User: What surface does this nanobody cover on its target, an endonuclease domain-containing protein from Alphaproteobacteria?

Target: MYEFAKAMRNDPTDAEYRLWYHLSNRQLLNHKFRRQHPIPPYIVDFCCIEKKIIIELDGGQHAEDGHAIYDKKRDEFLKNAGYDVIRFWNQEVMKNIDSVIETILYKLEHKY

Starting nanobody: QVQLVESGGGPVEAGGSLRLSCAASGRNVRNMTLAWFRQAPGKEREFLSVLSWILGSTSIADSVKGRFTMSRDPAKITVYLQMNGLKPEDTAVYYCAASAYTGLFRLDKEEKYDDWGQGTQVTVSS

Predicted starting complex, target first:
């Protein structure tokens, strides 16, 4: 099977880059985030291990095609492993980054 | 994964008020977004309101702005729809829905919601 269709659907790198710009270098309340972090059998978009917070970004167009990005099985696994999962559209990150950051900050301050 | 149970529907006279409740349970519900939709007979499901659980902020459809208000009770993991000034055209089955997305951005489409309640009937007499 030809991989070009997968590459065309996986162009969320702009949203991942934009969010990473704000998460990296302990910028948010001195917490370390990791990008593309393995929690086998999955790889999550962003993770703060110390707070057990996972941030997932979903392709808005693909989700709108009735292809729910996940995948309740993935989310159930991550929650069973003790993580809180918060999820944003790529378009939300690109167009409403301040709201996304506010939500993450609130979660970091009130995770317990 | 998430279970949603609506209540509070019933008959009401035009001009009256009702408060609908949606009790939510399940994992990660506090990181989710909860919404109210309605479906009148023979019509498509209509978005009414959405609430981000984390921030408690809401957005409401223009068609019901000023009459309907969405809120939450964090202690009970419950959201509410306060409906005032009810009209016969508000007669519908009202549904609570939950989305895995944490924010409010563009969640006015039913396809964004993975979990739905059974619905509660609201009937507004003239």
């Amino acid at each position: 099977m030809y991989e070009f269709a997968k590459a065309m659907r996986n162009d969320p790198t702009d949203a991942e880059y934009r969010l990473w710009y704000h998460l990296s270098n302990r910028q948010l309340l001195n917490h370390k985030f990791r990008r593309q972090h393995p929690i086998p059998p999955y790889i999550v978009d962003f993770c703060c291990i110390e707070k057990k917070i996972i941030i997932e970004l979903d392709g808005g167009q693909h989700a709108e095609d009735g292809h729910a990005i996940y995948d309740k099985k993935r989310d159930e696994f991550l929650k069973n492993a003790g993580y809180d999962v918060i999820r944003f559209w790529n378009q939300e990150v690109m167009k409403n980054i301040d709201s996304v950051i506010e939500t993450i900050l609130y979660k970091l301050e009130h995770k317990y | 994964q998430v279970q949603l149970v609506e209540s509070g529907g019933g008959p009401v006279e035009a001009g009256g008020s009702l408060r609908l409740s949606c009790a939510a349970s399940g994992r990660n519900v506090r990181n989710m977004t909860l919404a109210w939709f309605r479906q009148a007979p023979g019509k498509e499901r209509e978005f009414l309101s959405v609430l981000s659980w984390i921030l408690g902020s809401t957005s409401i459809a223009d068609s019901v702005k000023g009459r309907f208000t969405m809120s939450r009770d964090p202690a009970k993991i419950t959201v509410y729809l306060q409906m005032n000034g009810l009209k016969p055209e508000d007669t519908a089955v009202y549904y609570c829905a939950a989305s895995a997305y944490t924010g409010l951005f563009r969640l006015d489409k039913e396809e964004k919601y993975d979990d739905w309640g059974q619905g509660t009937q609201v009937t507004v007499s003239s």

Advisor: It covers the target strand around Val85 to Trp89 and the neighboring helices, with each chain numbered sequentially. All structures and outcomes here are computed rather than measured, and each effect reflects how a model rates the interface.

User: Binder Ile54 in CDR2 rests against target Thr103 and Tyr106, while Leu104 in CDR3 grazes target Glu92. What do I54M and L104N do together?

Advisor: Predicted binding is greatly reduced. The variant cannot be placed reliably on the target, so no contacts explain the loss and neither edit can be singled out.

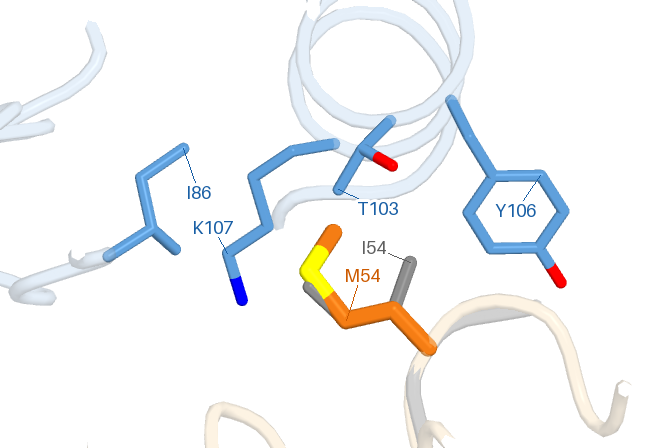
I54M, overlaid on the parent's pose, is shown with the old side chain gray, the new one orange, and target Ile86, Thr103, Tyr106 and Lys107 blue. These views use one predicted model apiece and draw its polar contacts as dashes; a bond that most other predictions lack is treated as absent in the text.

User: Arg106 in CDR3 sits near target Lys95. What about R106G?

Advisor: This greatly improves predicted binding and becomes the parent sequence. Glycine makes no stable contact, but probably relieves repulsion between positive charges. Binder Arg27 gains a salt bridge to target Glu76, and binder Asn31 gains hydrogen bonds to target Asp84 and Val85, though some CDR3 packing is lost.

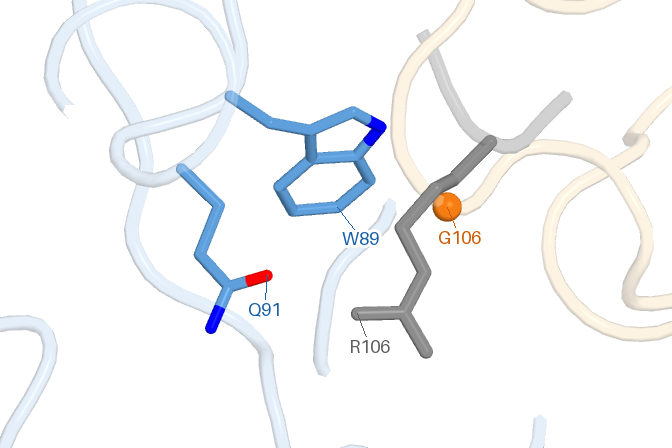
R106G is shown with target Trp89 and Gln91.

User: Binder Leu55 lies against target Glu102, Thr103 and Tyr106, and binder Ala100 against target Tyr70. How does L55I with A100K fare?

Advisor: Predicted binding is reduced. The isoleucine only brushes the helix, while the lysine pairs with target Asp58 but approaches positively charged Arg87. Looser packing, repulsion or the loss of binder Arg27's salt bridge could each contribute.

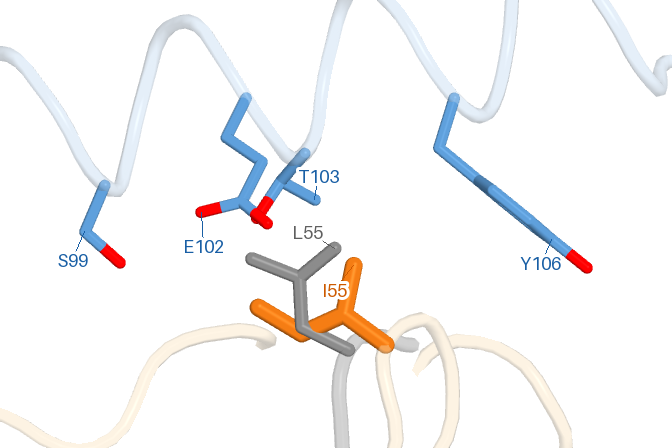
L55I is shown with target Ser99, Glu102, Thr103 and Tyr106.

User: Ser57 in CDR2 has no stable contact. Thr102 in CDR3 shares a backbone hydrogen bond with target Arg87 and touches Phe88. What follows from S57R and T102V?

Advisor: The pair improves predicted binding, and both edits join the parent sequence. Arginine forms a salt bridge with target Glu102, while valine keeps threonine's contacts. The gain may come from the charge pair, a less polar neighbor for target Phe88, or both.

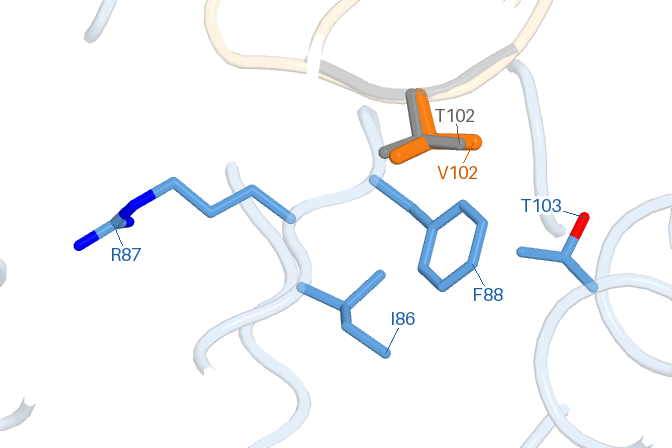
T102V is shown with target Ile86, Arg87, Phe88 and Thr103.

User: What if that valine, against target Arg87 and Phe88, undergoes V102K?

Advisor: Predicted binding is sharply reduced, and no dependable pose emerges. A long, charged side chain probably fits poorly beside the aromatic ring.

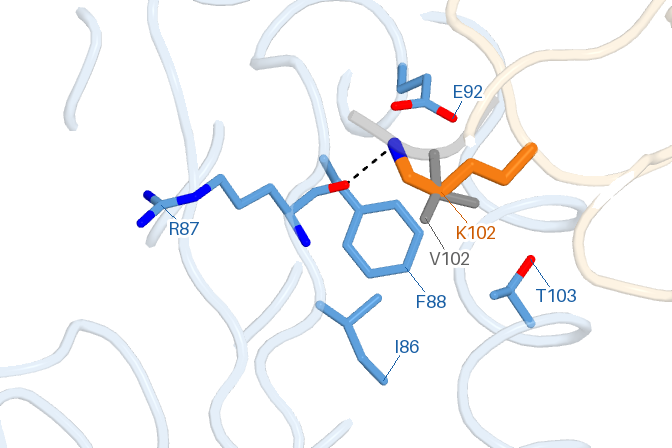
V102K is shown with target Ile86, Arg87, Phe88, Glu92 and Thr103.

User: Tyr101 in CDR3 hydrogen-bonds to target Asp58 and lies along Arg87, Phe88 and Trp89. Binder Lys112 also touches that tryptophan. What about Y101L with K112Q?

Advisor: Together they greatly reduce predicted binding and leave the nanobody's placement uncertain. Losing tyrosine's ring and hydroxyl is a plausible cause, but this variant does not separate the edits.

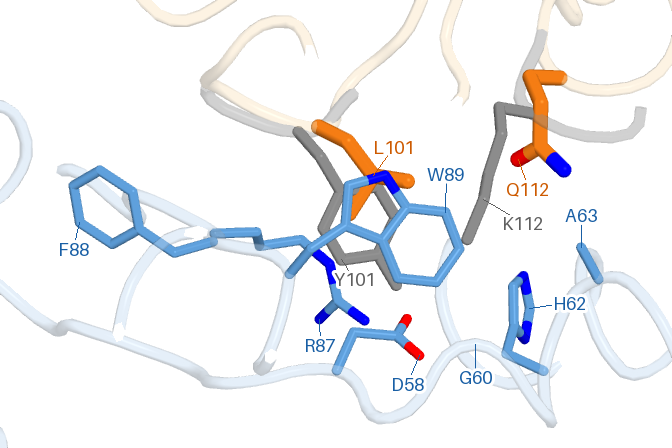
Y101L and K112Q are shown with target Asp58, Gly60, His62, Ala63, Arg87, Phe88 and Trp89.

User: And Y101W alone, replacing that same tyrosine beside target Asp58?

Advisor: Predicted binding is greatly reduced. Tryptophan covers the same target residues but loses the hydrogen bond to Asp58. New hydrogen bonds from binder Arg27 and Arg57 do not compensate, suggesting that tyrosine's hydroxyl or exact shape matters.

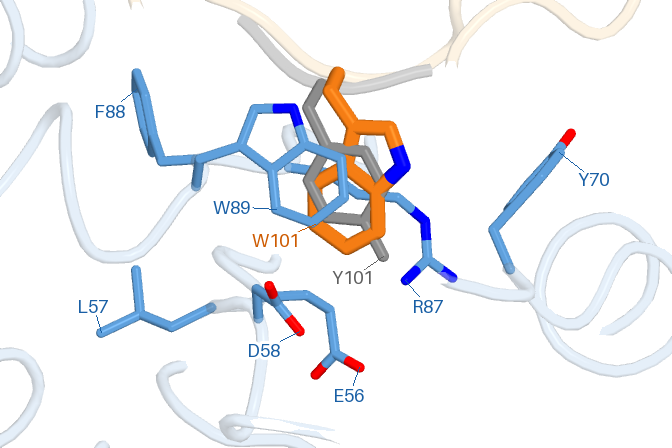
Y101W is shown with target Asp58, Tyr70, Arg87, Phe88 and Trp89.

User: Binder Ile54 now contacts target Thr103, Tyr106 and Lys107. What does I54Q do?

Advisor: It reduces predicted binding by a wide margin. Glutamine retains only target Tyr106, and binder Leu55 loses target Thr103 and Tyr106. The branched, nonpolar isoleucine seems to seat this part of CDR2 on the helix.

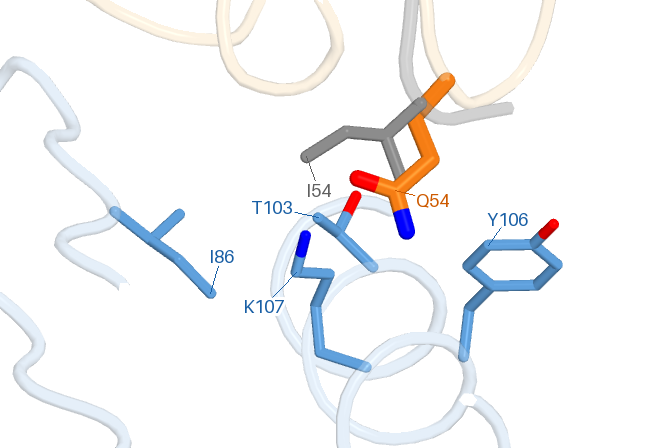
I54Q is shown with target Ile86, Thr103, Tyr106 and Lys107.

User: Leu107 in CDR3 only skims target Trp89. How does L107M fare?

Advisor: Predicted binding is improved, so the edit enters the parent sequence. Methionine touches the tryptophan just as lightly, and the contacts do not explain the gain.

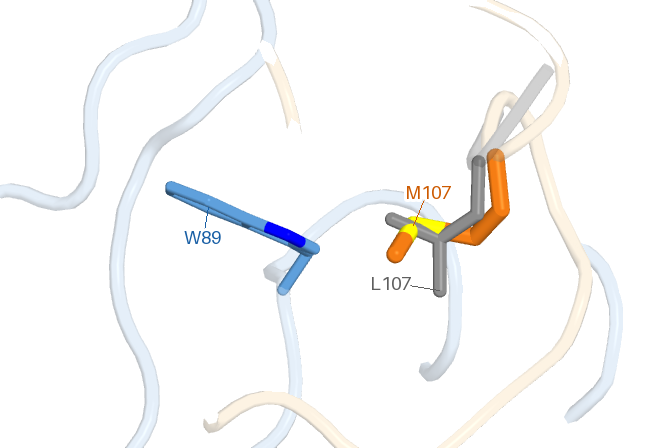
L107M is shown with target Trp89.

User: Asn31 in CDR1 hydrogen-bonds to target Asp84, Lys107 and the Val85 backbone. Glu111 in CDR3 rests on target Gly66. What happens with N31L and E111D?

Advisor: There is a large reduction in predicted binding. Leucine meets target Ile86 and Lys107, but its side chain cannot make hydrogen bonds. The shorter aspartate scarcely reaches target Asp65 and Gly66, and binder Leu55 loses packing too. The missing polar network is a likely cause, although neither edit is isolated.

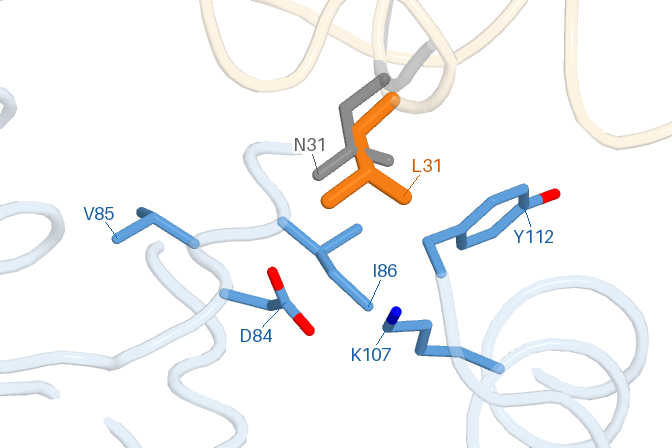
N31L is shown with target Asp84, Val85, Ile86, Lys107 and Tyr112.

User: In the parent sequence, Leu55 touches target Glu102, Thr103 and Tyr106. What about L55R?

Advisor: Predicted binding is reduced. The new arginine forms a salt bridge with target Glu102, but binder Arg57 loses its own, and the contact with target Thr103 disappears. The two arginines appear to compete for one partner.

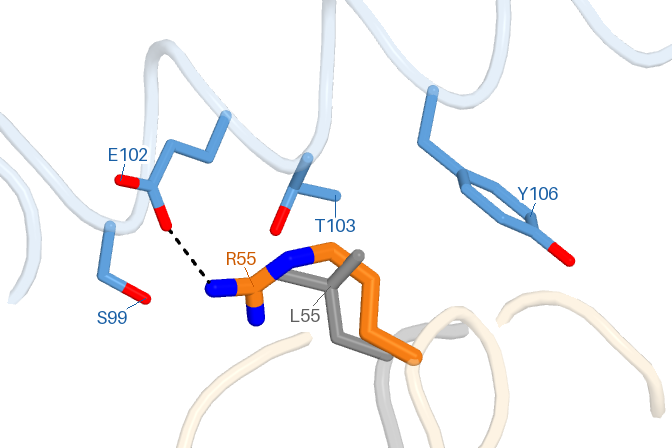
L55R is shown with target Ser99, Glu102, Thr103 and Tyr106.

User: Binder Tyr101 now touches target Tyr70 as well as Asp58 and the strand. What does Y101W do in this parent sequence?

Advisor: Again, predicted binding is greatly reduced. Tryptophan keeps the strand contacts but lacks the hydrogen bond to target Asp58 and the contact with Tyr70, so a bigger ring apparently cannot substitute.

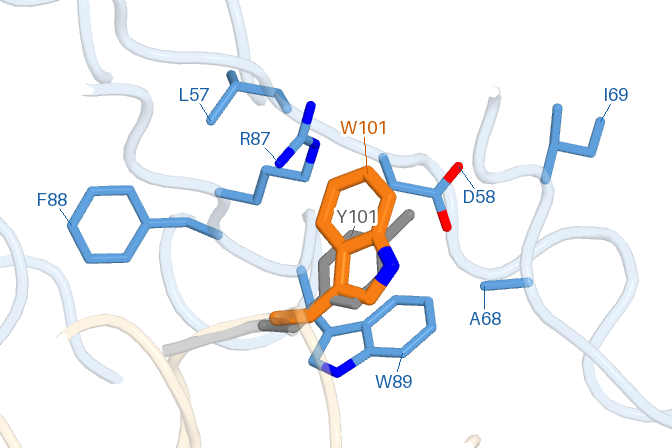
Y101W is shown with target Asp58, Ala68, Ile69, Arg87, Phe88 and Trp89.

User: The backbone of binder Leu104 now hydrogen-bonds to target Glu92. What if it changes along with that tyrosine, in Y101M plus L104R?

Advisor: This variant has much reduced predicted binding. Methionine lies along the strand without bonding to target Asp58, and arginine makes only glancing contact with target Glu92. Either lost hydrogen bond could matter.

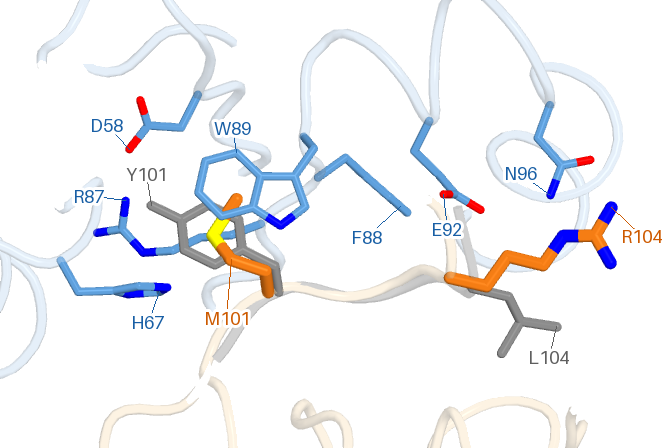
Y101M and L104R are shown with target Asp58, Arg87, Phe88, Trp89 and Glu92.

User: And L104K alone, at that same contact with target Glu92?

Advisor: Predicted binding is reduced, even though the backbone hydrogen bond survives. Lysine gains no salt bridge with the glutamate, and the contacts leave the loss unexplained.

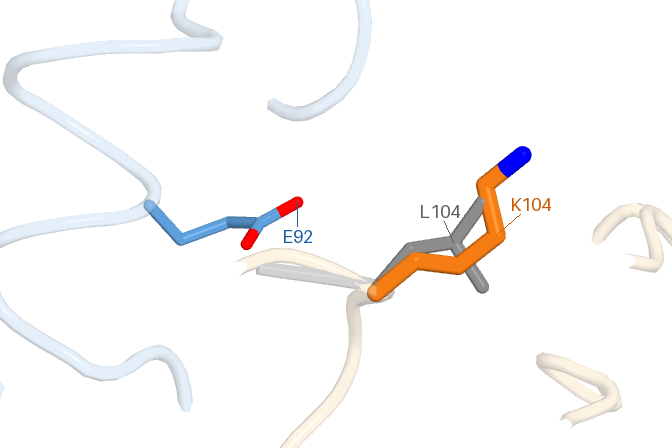
L104K is shown with target Glu92.

User: Phe105 in CDR3 lies against target Gln91, Glu92 and Lys95, with a backbone hydrogen bond to Glu92. What does F105L do?

Advisor: It leaves predicted binding essentially unchanged, and the parent sequence keeps phenylalanine. Leucine makes the same contacts, which suggests that the ring is dispensable here.

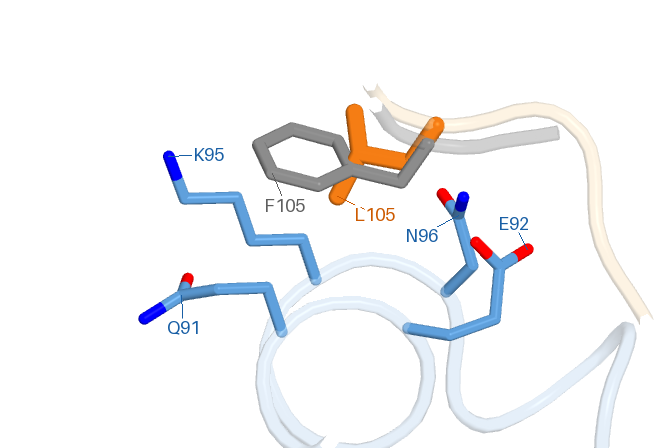
F105L is shown with target Gln91, Glu92, Lys95 and Asn96.

User: What about Y101S, where the binder's tyrosine meets target Asp58, Tyr70 and the strand?

Advisor: Predicted binding is strongly reduced. Serine only grazes target Arg87, and the nanobody shifts position. Its hydroxyl probably cannot reach target Asp58, and it offers little surface for packing.

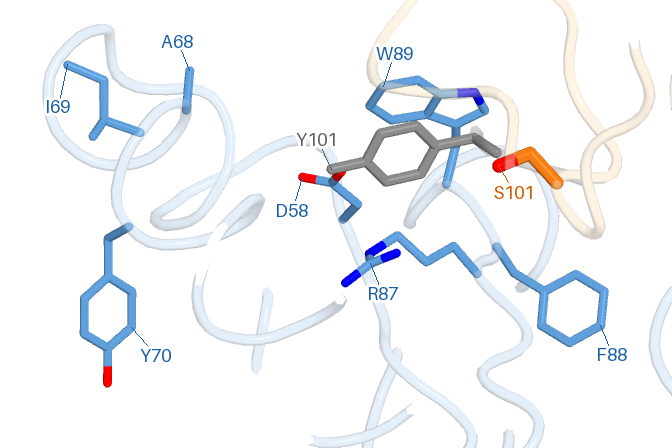
Y101S is shown with target Asp58, Tyr70, Arg87, Phe88 and Trp89.

User: Which design is best overall?

Advisor: The one carrying S57R, T102V, R106G and L107M. Its predicted binding is greatly improved over the start, and its interface is modelled with confidence.

Its sequence is: QVQLVESGGGPVEAGGSLRLSCAASGRNVRNMTLAWFRQAPGKEREFLSVLSWILGRTSIADSVKGRFTMSRDPAKITVYLQMNGLKPEDTAVYYCAASAYVGLFGMDKEEKYDDWGQGTQVTVSS

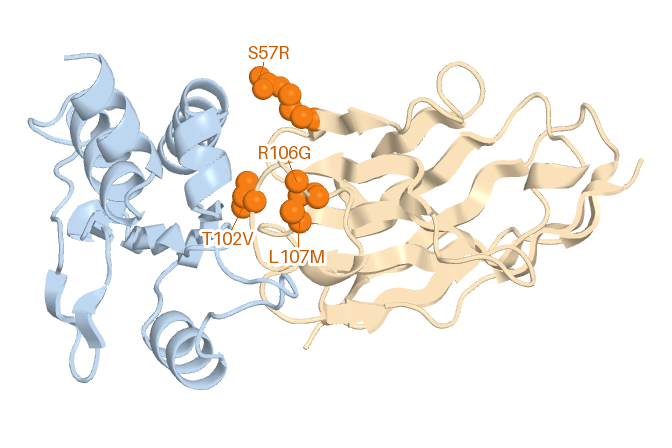
The whole complex is shown with the target pale blue, the binder pale orange and the side chains that differ from the start as orange spheres.

User: What does this target want from a binder?

Advisor: The predictions favor a CDR3 anchored on the target strand, with binder Tyr101 reaching target Asp58 and a compact, uncharged residue at binder position 102 beside target Phe88. Further along the loop, they favor leucine at 104, phenylalanine or leucine at 105, glycine at 106 and methionine at 107.

On the target helix, they favor nonpolar packing by binder Ile54 and Leu55, with binder Arg57 paired to target Glu102, though that arginine's benefit is not isolated. Binder Asn31 also appears worth keeping for its hydrogen bonds.

They disfavor replacing binder Tyr101, putting glutamine at 54 or lysine at 102 or 104, placing positive charge near target Lys95, and adding a second arginine to compete for target Glu102.